Mutational analysis of a nanobody against a Rhizobium putative quinol monooxygenase

The site on this putative quinol monooxygenase from Rhizobium posed a problem of mixed chemistry. Its helices, strands and loops placed charged groups among small and branched hydrocarbon side chains, so a binder had to cover nonpolar surface without burying a charge unpartnered. All structures and outcomes were computed from predicted models of the complex, and none was measured.

Target sequence: MVRLKIHPGKLDEFKRIAADSIRVAREKDTGTIRYDIFLNDNETEAVVYEEFANPAARLEHLANLDGNVAGMLAIVDMQAVVSF

Starting nanobody (VHH) sequence: QVQLQESGGGLVAAGGSLRLSCAASGNTFSIDIMGWYRQAPGKERELVASILVGGSALYADSVKGRFTISRDNAKNTVYLAMASLKPEDTAVYYCAAGNLPRIVSPSSWDEAFEYWGQGTQVTVSS

Folding the sequences together gives this model.
Amino acid sequence: MVRLKIHPGKLDEFKRIAADSIRVAREKDTGTIRYDIFLNDNETEAVVYEEFANPAARLEHLANLDGNVAGMLAIVDMQAVVSF
Amino acid sequence: QVQLQESGGGLVAAGGSLRLSCAASGNTFSIDIMGWYRQAPGKERELVASILVGGSALYADSVKGRFTISRDNAKNTVYLAMASLKPEDTAVYYCAAGNLPRIVSPSSWDEAFEYWGQGTQVTVSS
């Protein structure tokens, strides 16, 4: 689980990148078990639920998203979240 | 554990070019971002460029248009092609590698990188 804080004024861009990222994962990933993005009630933060079959599947996922990862990094603050 | 080994540094005249390399070994599945930092004497370490596993790159404003970062995922190696070198590019250049879930914010970018090389000296003479 990864927590994102959306930069002020970037909500519409965030939604576009998030929707495209989910589509790309569905179409291109081979080892992604779960990739879901949820906004909080006031749409200032999001939580990414992700689950991969193995470490190589996570690297594949990040490579498939590539430009979307770069675009997201420009408009959010990421926080490390321990996945169990 | 991951080990990073830089190479390609040296002395070059202003306007010249160098290509740095950094090979990663060990548990490389724990790496999804690599980058180059530099530190001149008496200055803070600064990000030069970073690159995602998919190839998208970020550059410091001071090197945009002159430096190119690239990576070869099959060899777990990152490169920094430096062109139009200036005396102010003189520094020890460090390879760094990390994992995106450990990045807290862009302003603490260097704290997100977990693994570091020993550094390679680049000296640009006028």

Numbering is sequential along each chain and follows no antibody scheme. All mutations were in the binder, and each step was compared with the template, the best design up to that point.

1. Predicted binding after Phe29 to Met (CDR1), Leu52 to Tyr (CDR2) and Ile103 to Leu (CDR3) was weaker. Neither the starting design nor the variant could be placed reliably on the target, so no contacts explained the loss. The starting design remained the template.

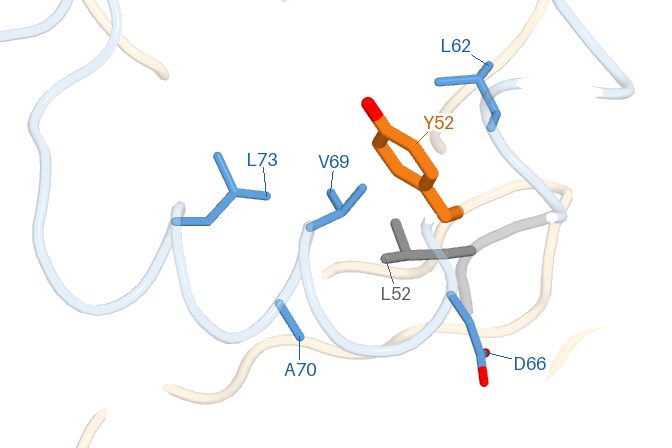
Leu52 to Tyr near target Leu62, Val69 and Ala70, with the old side chain gray, the new one orange and target residues blue. Dashes in these pictures mark polar contacts in a single prediction; the discussion ignores those that don't recur across predictions.

2. The variant carrying Val53 to Leu (CDR2) and Ser105 to Lys (CDR3) showed a computed loss in affinity. It added bulk to one loop and a positive charge to another, but its position remained uncertain and the cause was unresolved. Both mutations were dropped.

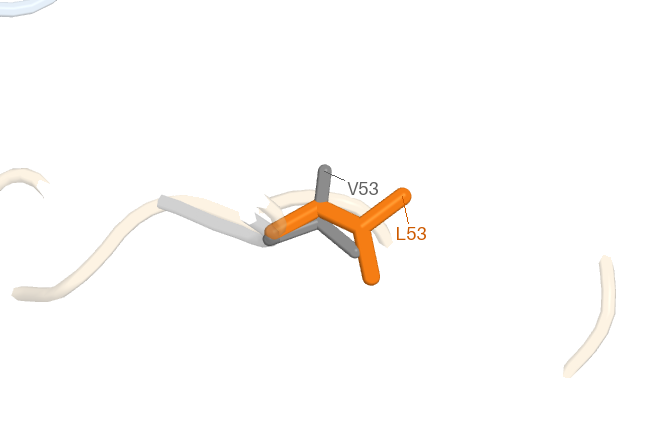
Val53 to Leu, with the old binder overlaid on the new pose and no target residue close enough to draw.

3. With Leu52 to Pro in place, the binder was predicted to underperform the template. Proline restricts the backbone and removes an amide hydrogen, which may have disturbed CDR2, although there was no dependable pose to confirm this. Leu52 stayed.

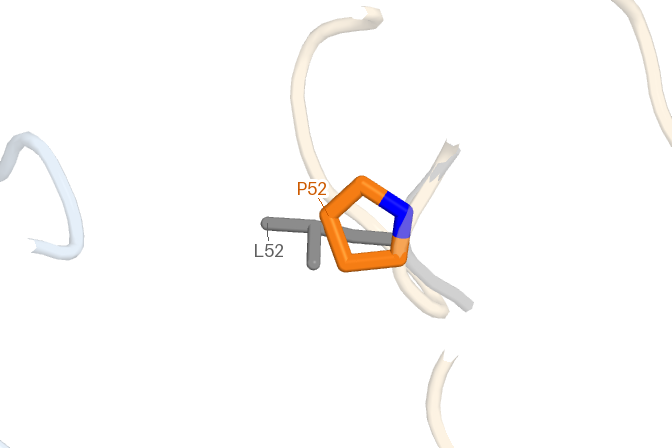
Leu52 to Pro, with the old binder overlaid on the new pose and no target residue within drawing range.

4. Phe29 to Leu improved modelled binding. A credible pose emerged, with the new leucine against Leu59 of a target helix. A smaller, branched side chain may have fitted this aliphatic surface better than the aromatic ring. The variant became the template.

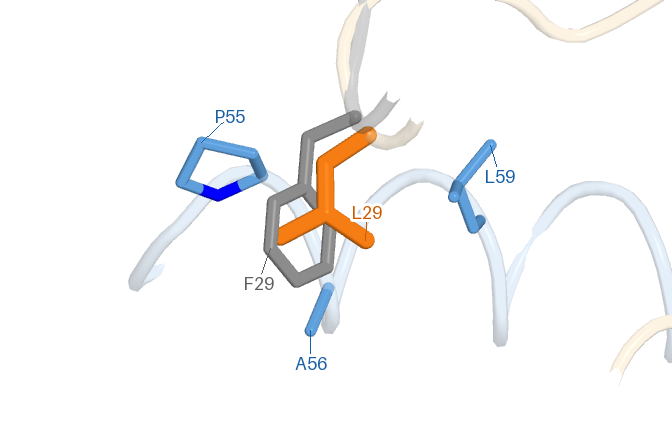
Phe29 to Leu beside target Pro55, Ala56 and Leu59.

5. Introduced into this binder, Ser56 to Thr (CDR2) was a setback for predicted binding. Ser56 had hydrogen-bonded to Asp66, in a target loop, through both backbone and side chain. Threonine preserves the hydroxyl and adds only a methyl group, yet the pose became uncertain, for reasons the contacts did not reveal. The template was unchanged.

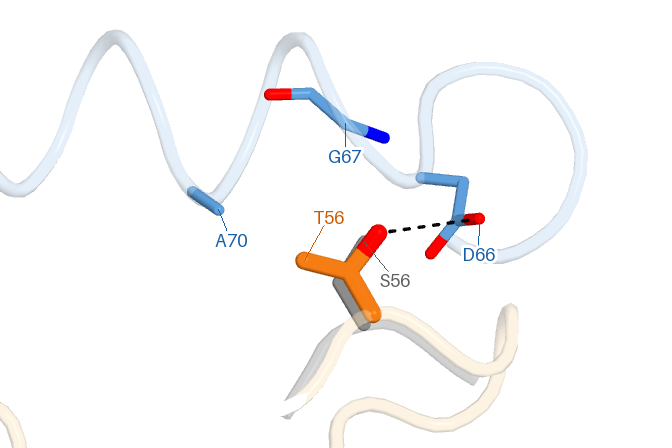
Ser56 to Thr beside target Asp66, Gly67 and Ala70.

6. Binding after Val53 to Tyr and Pro101 to Tyr (CDR3) was computed to be far stronger. Val53 had rested on target Leu62 and Ala63, whereas Tyr53 covered Leu59 and Ala63. Pro101 had only grazed target Arg58 and Ala80. Tyr101 lay against Val2, Glu50, Arg58 and Val81 and hydrogen-bonded to Glu50 and Arg58, plausibly because its hydroxyl can both donate and accept. Binder Ile103 also reached target Met78. The two mutations shared the credit, and both entered the template.

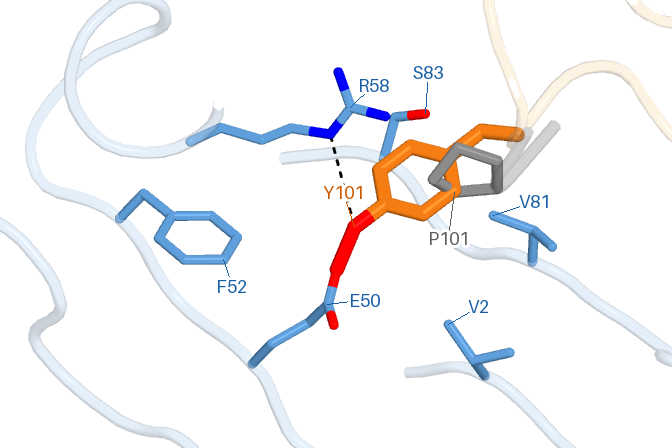
Pro101 to Tyr among target Val2, Glu50, Arg58 and Val81.

7. The variant with Gly54 to Leu (CDR2) and Tyr101 to Phe showed a large loss in predicted affinity. Gly54 had sat at the edge of target Leu62, Ala63 and Asp66, and the variant no longer docked convincingly. Either added bulk there or removal of the hydrogen-bonding hydroxyl of Tyr101 could have been responsible. Neither mutation was kept.

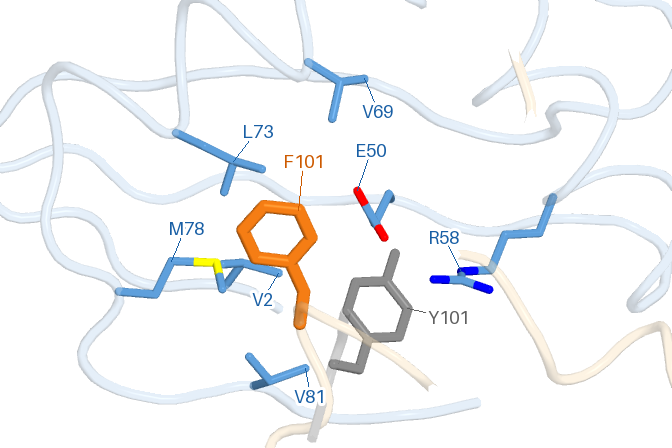
Tyr101 to Phe, overlaid on the earlier pose, near target Glu50, Arg58 and Met78.

8. With Tyr53 to Leu and Gly55 to Arg (CDR2), the binder was expected to fall far short of the template. Leu53 still met target Leu59 but lost Ala63. Arg55 kept the glycine's backbone hydrogen bond to target Asp66 without forming a salt bridge, and binder Ser56 gained a hydrogen bond to the backbone of target Gly67. Reduced coverage of the helix or the loss of a flexible glycine may have outweighed that gain. The pair was discarded.

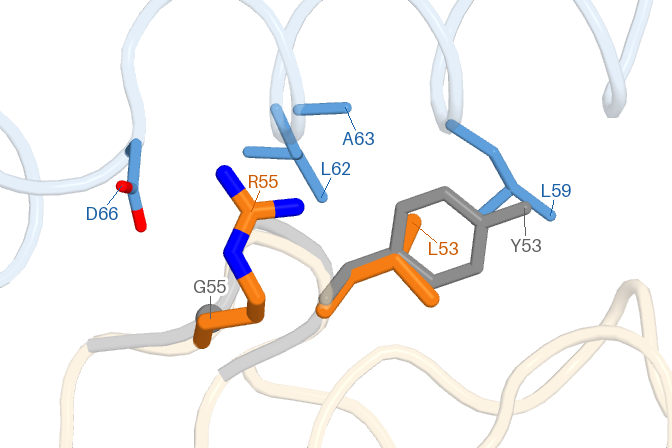
Tyr53 to Leu and Gly55 to Arg near target Leu59, Leu62, Ala63 and Asp66.

9. Asp32 to Asn (CDR1) with Leu52 to Met greatly worsened modelled binding. Asp32 had formed a salt bridge with target Arg58 and touched Leu62, while Leu52 had nestled against target Val69 and Ala70. The variant had no reliable pose. Neutral asparagine cannot form that salt bridge, and methionine is more flexible than leucine, so either could have loosened the fit. Both original residues stayed.

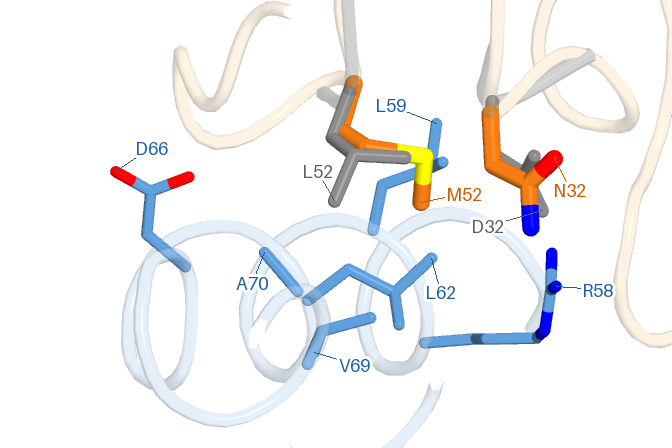
Asp32 to Asn and Leu52 to Met, overlaid on the earlier pose, near target Arg58, Leu62, Val69 and Ala70.

10. Introduced together, Leu29 to Asp and Tyr53 to Val were a predicted setback for binding. Leu29 by now only brushed target Pro55 and Leu59, and aspartate did the same, bringing a charge near nonpolar groups. Valine returned to target Leu62 and Ala63, giving up Leu59. Both changes could have weakened hydrophobic contact along this helix, and the template was retained.

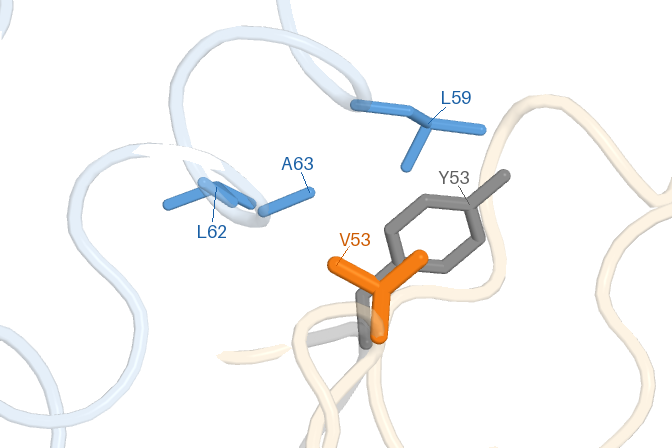
Tyr53 to Val beside target Leu59, Leu62 and Ala63.

11. Predicted binding after Ile31 to Val (CDR1) and Tyr53 to Lys was far weaker. Ile31 had made only marginal contact with target Leu59, whereas Tyr53 had lain across Leu59 and Ala63. The variant could not be positioned with confidence. A charged lysine seemed ill suited to that nonpolar patch, although its effect was not isolated. Neither mutation was adopted.

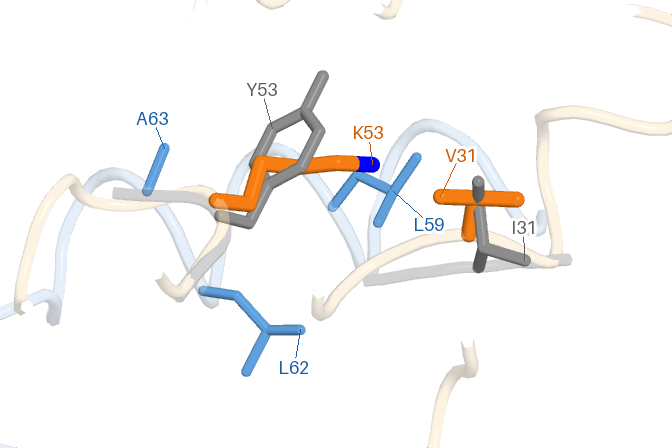
Ile31 to Val and Tyr53 to Lys, overlaid on the earlier pose, near target Leu59, Leu62 and Ala63.

12. The Gly54 to His variant showed a large computed loss in affinity. The glycine's light contact with target Leu62, Ala63 and Asp66 gave way to an uncertain pose. This single mutation suggested that the position had little room for a side chain, or needed a backbone conformation that glycine adopts most easily. Gly54 stayed.

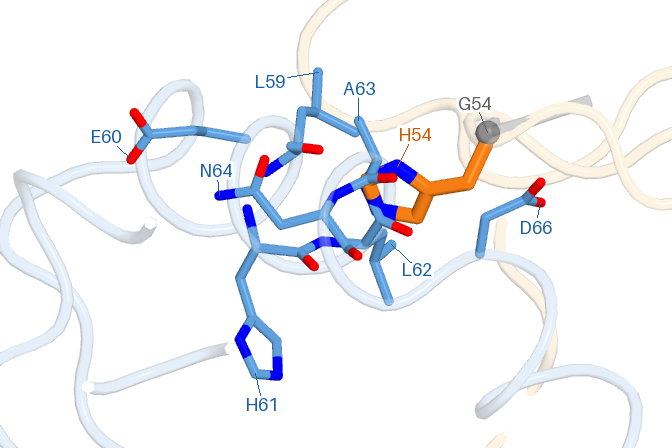
Gly54 to His, overlaid on the earlier pose, near target Leu62, Ala63 and Asp66.

13. With Gly54 to Pro in place, the binder was predicted to underperform the template by a wide margin. Proline packed against target Ala63, but binder Gly55 and Ser56 lost their backbone hydrogen bonds to Asp66, and binder Leu52 lost contact with Val69. The rigid ring had apparently reshaped the loop at its neighbours' expense, and it was not carried forward.

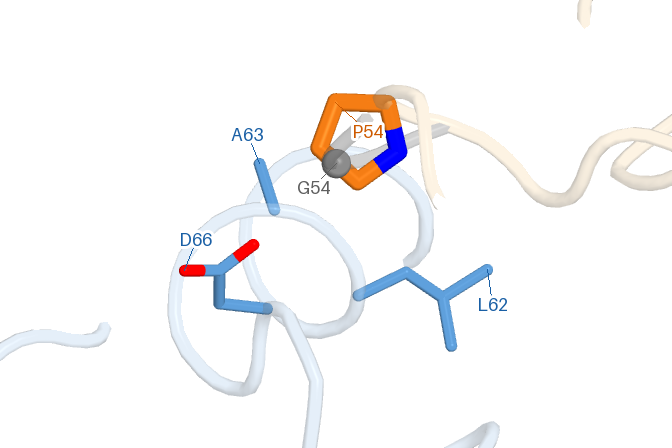
Gly54 to Pro beside target Leu62, Ala63 and Asp66.

14. Gly54 to Arg sharply worsened expected binding. Although target Asp66 offered an opposite charge nearby, no trustworthy pose resulted. Aromatic, cyclic and charged replacements had each been costly on their own, which pointed to a need for glycine's small size or backbone freedom. The template kept Gly54.

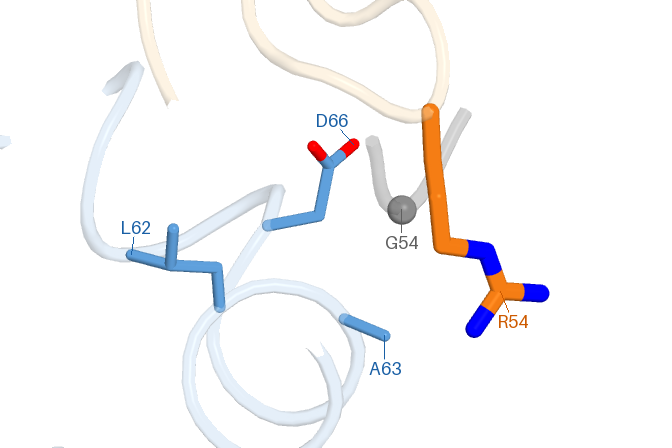
Gly54 to Arg beside target Leu62, Ala63 and Asp66.

15. Introduced together, Ser56 to Thr and the CDR3 mutations Leu100 to Val and Val104 to Thr were an improvement for predicted binding. Thr56 preserved serine's hydrogen bonding to target Asp66. Leu100 had contacted target Leu73, whereas Val100 met Val69. Val104 had only skimmed Met78, in a target strand, but Thr104 formed a backbone-to-backbone hydrogen bond with it. Binder Ile103 moved from Met78 to Leu73, Pro106 gained target His7 and Leu29 settled on target Pro55, while Tyr101 lost its hydrogen bond to Arg58. Because Thr56 alone had been unfavorable in an earlier template, a reseating of CDR3 was a plausible source of the gain, but no mutation could be credited individually. All three entered the template.

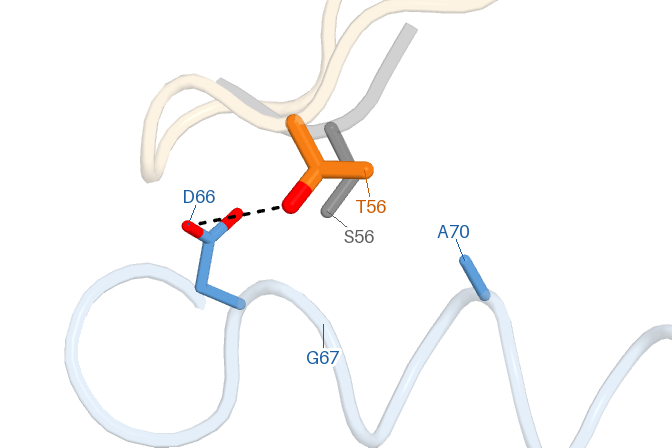
Ser56 to Thr near target Asp66, Gly67 and Ala70.

16. Computed binding after Tyr101 to Phe was weaker. The ring still lay against target Glu50 and Arg58 and exchanged Ala80 for Met78, but the hydrogen bond to Glu50 disappeared. Binder Asn99 gained a hydrogen bond to Arg58, and Ile103 lost target Leu73. Since only a hydroxyl had been removed, the result suggested that the carboxylate of Glu50 favored a donor beside it. Tyr101 stayed.

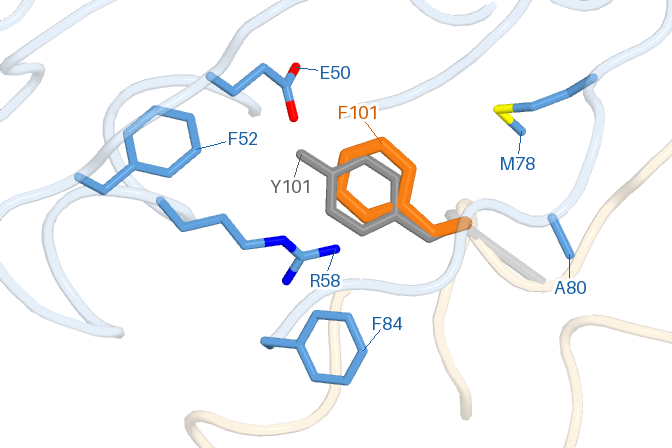
Tyr101 to Phe among target Glu50, Arg58, Met78 and Ala80.

17. The variant with Tyr53 to Gly and Tyr101 to Leu showed a large loss in modelled affinity. Gly53 gave up target Leu59 and scarcely reached Ala63. Leu101 kept target Arg58 and Ala80 but lost Glu50 entirely, and binder Leu52 lost Ala70. New contacts from binder Leu29 to Leu59 and from Asn99 to Arg58 evidently did not compensate for removing both rings. The variant was set aside.

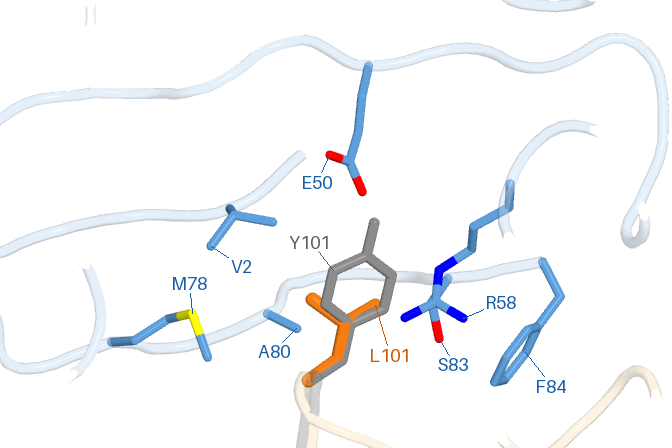
Tyr101 to Leu near target Glu50, Arg58, Met78 and Ala80.

The best design was that of step 15, which had a confidently modelled interface and was predicted to bind far better than the starting design. It carried Phe29 to Leu, Val53 to Tyr, Ser56 to Thr, Leu100 to Val, Pro101 to Tyr and Val104 to Thr.

Final sequence: QVQLQESGGGLVAAGGSLRLSCAASGNTLSIDIMGWYRQAPGKERELVASILYGGTALYADSVKGRFTISRDNAKNTVYLAMASLKPEDTAVYYCAAGNVYRITSPSSWDEAFEYWGQGTQVTVSS

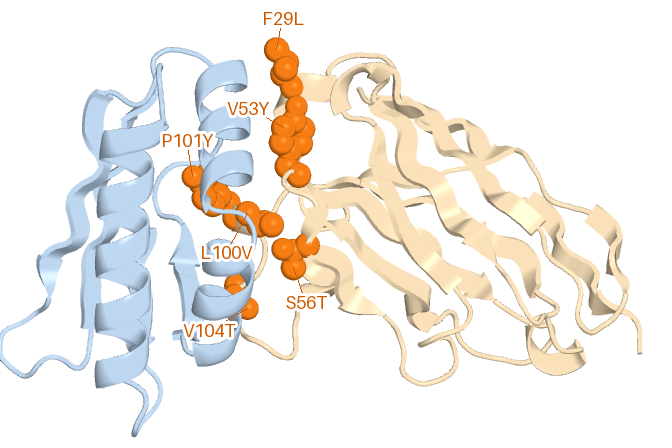
The final complex, with the target pale blue, the binder pale orange and side chains that differ from the start as orange spheres.

The predictions favored a binder that covered the target's nonpolar helical surface and supplied partners for its charges. The covering residues were Leu29 on target Pro55, Tyr53 on Leu59 and Ala63, Leu52 and Val100 around Val69 and Ala70, Ile103 on Leu73, and Pro106 on His7 and Ala74. The polar anchors were an acid at binder position 32 for Arg58, a hydroxyl-bearing ring at 101 for Glu50, Gly55 and a small hydroxyl residue at 56 for Asp66, and the backbone of Thr104 for Met78.

The clearest predicted preferences, each supported by single mutations, were for leucine over phenylalanine at 29, glycine at 54 and tyrosine over phenylalanine at 101. The models also disfavored proline at 52. With less certainty, because the mutations came in combination, they argued against shrinking Tyr53, neutralizing Asp32, or placing a charge at 29 or 53 beside the nonpolar face of the helix.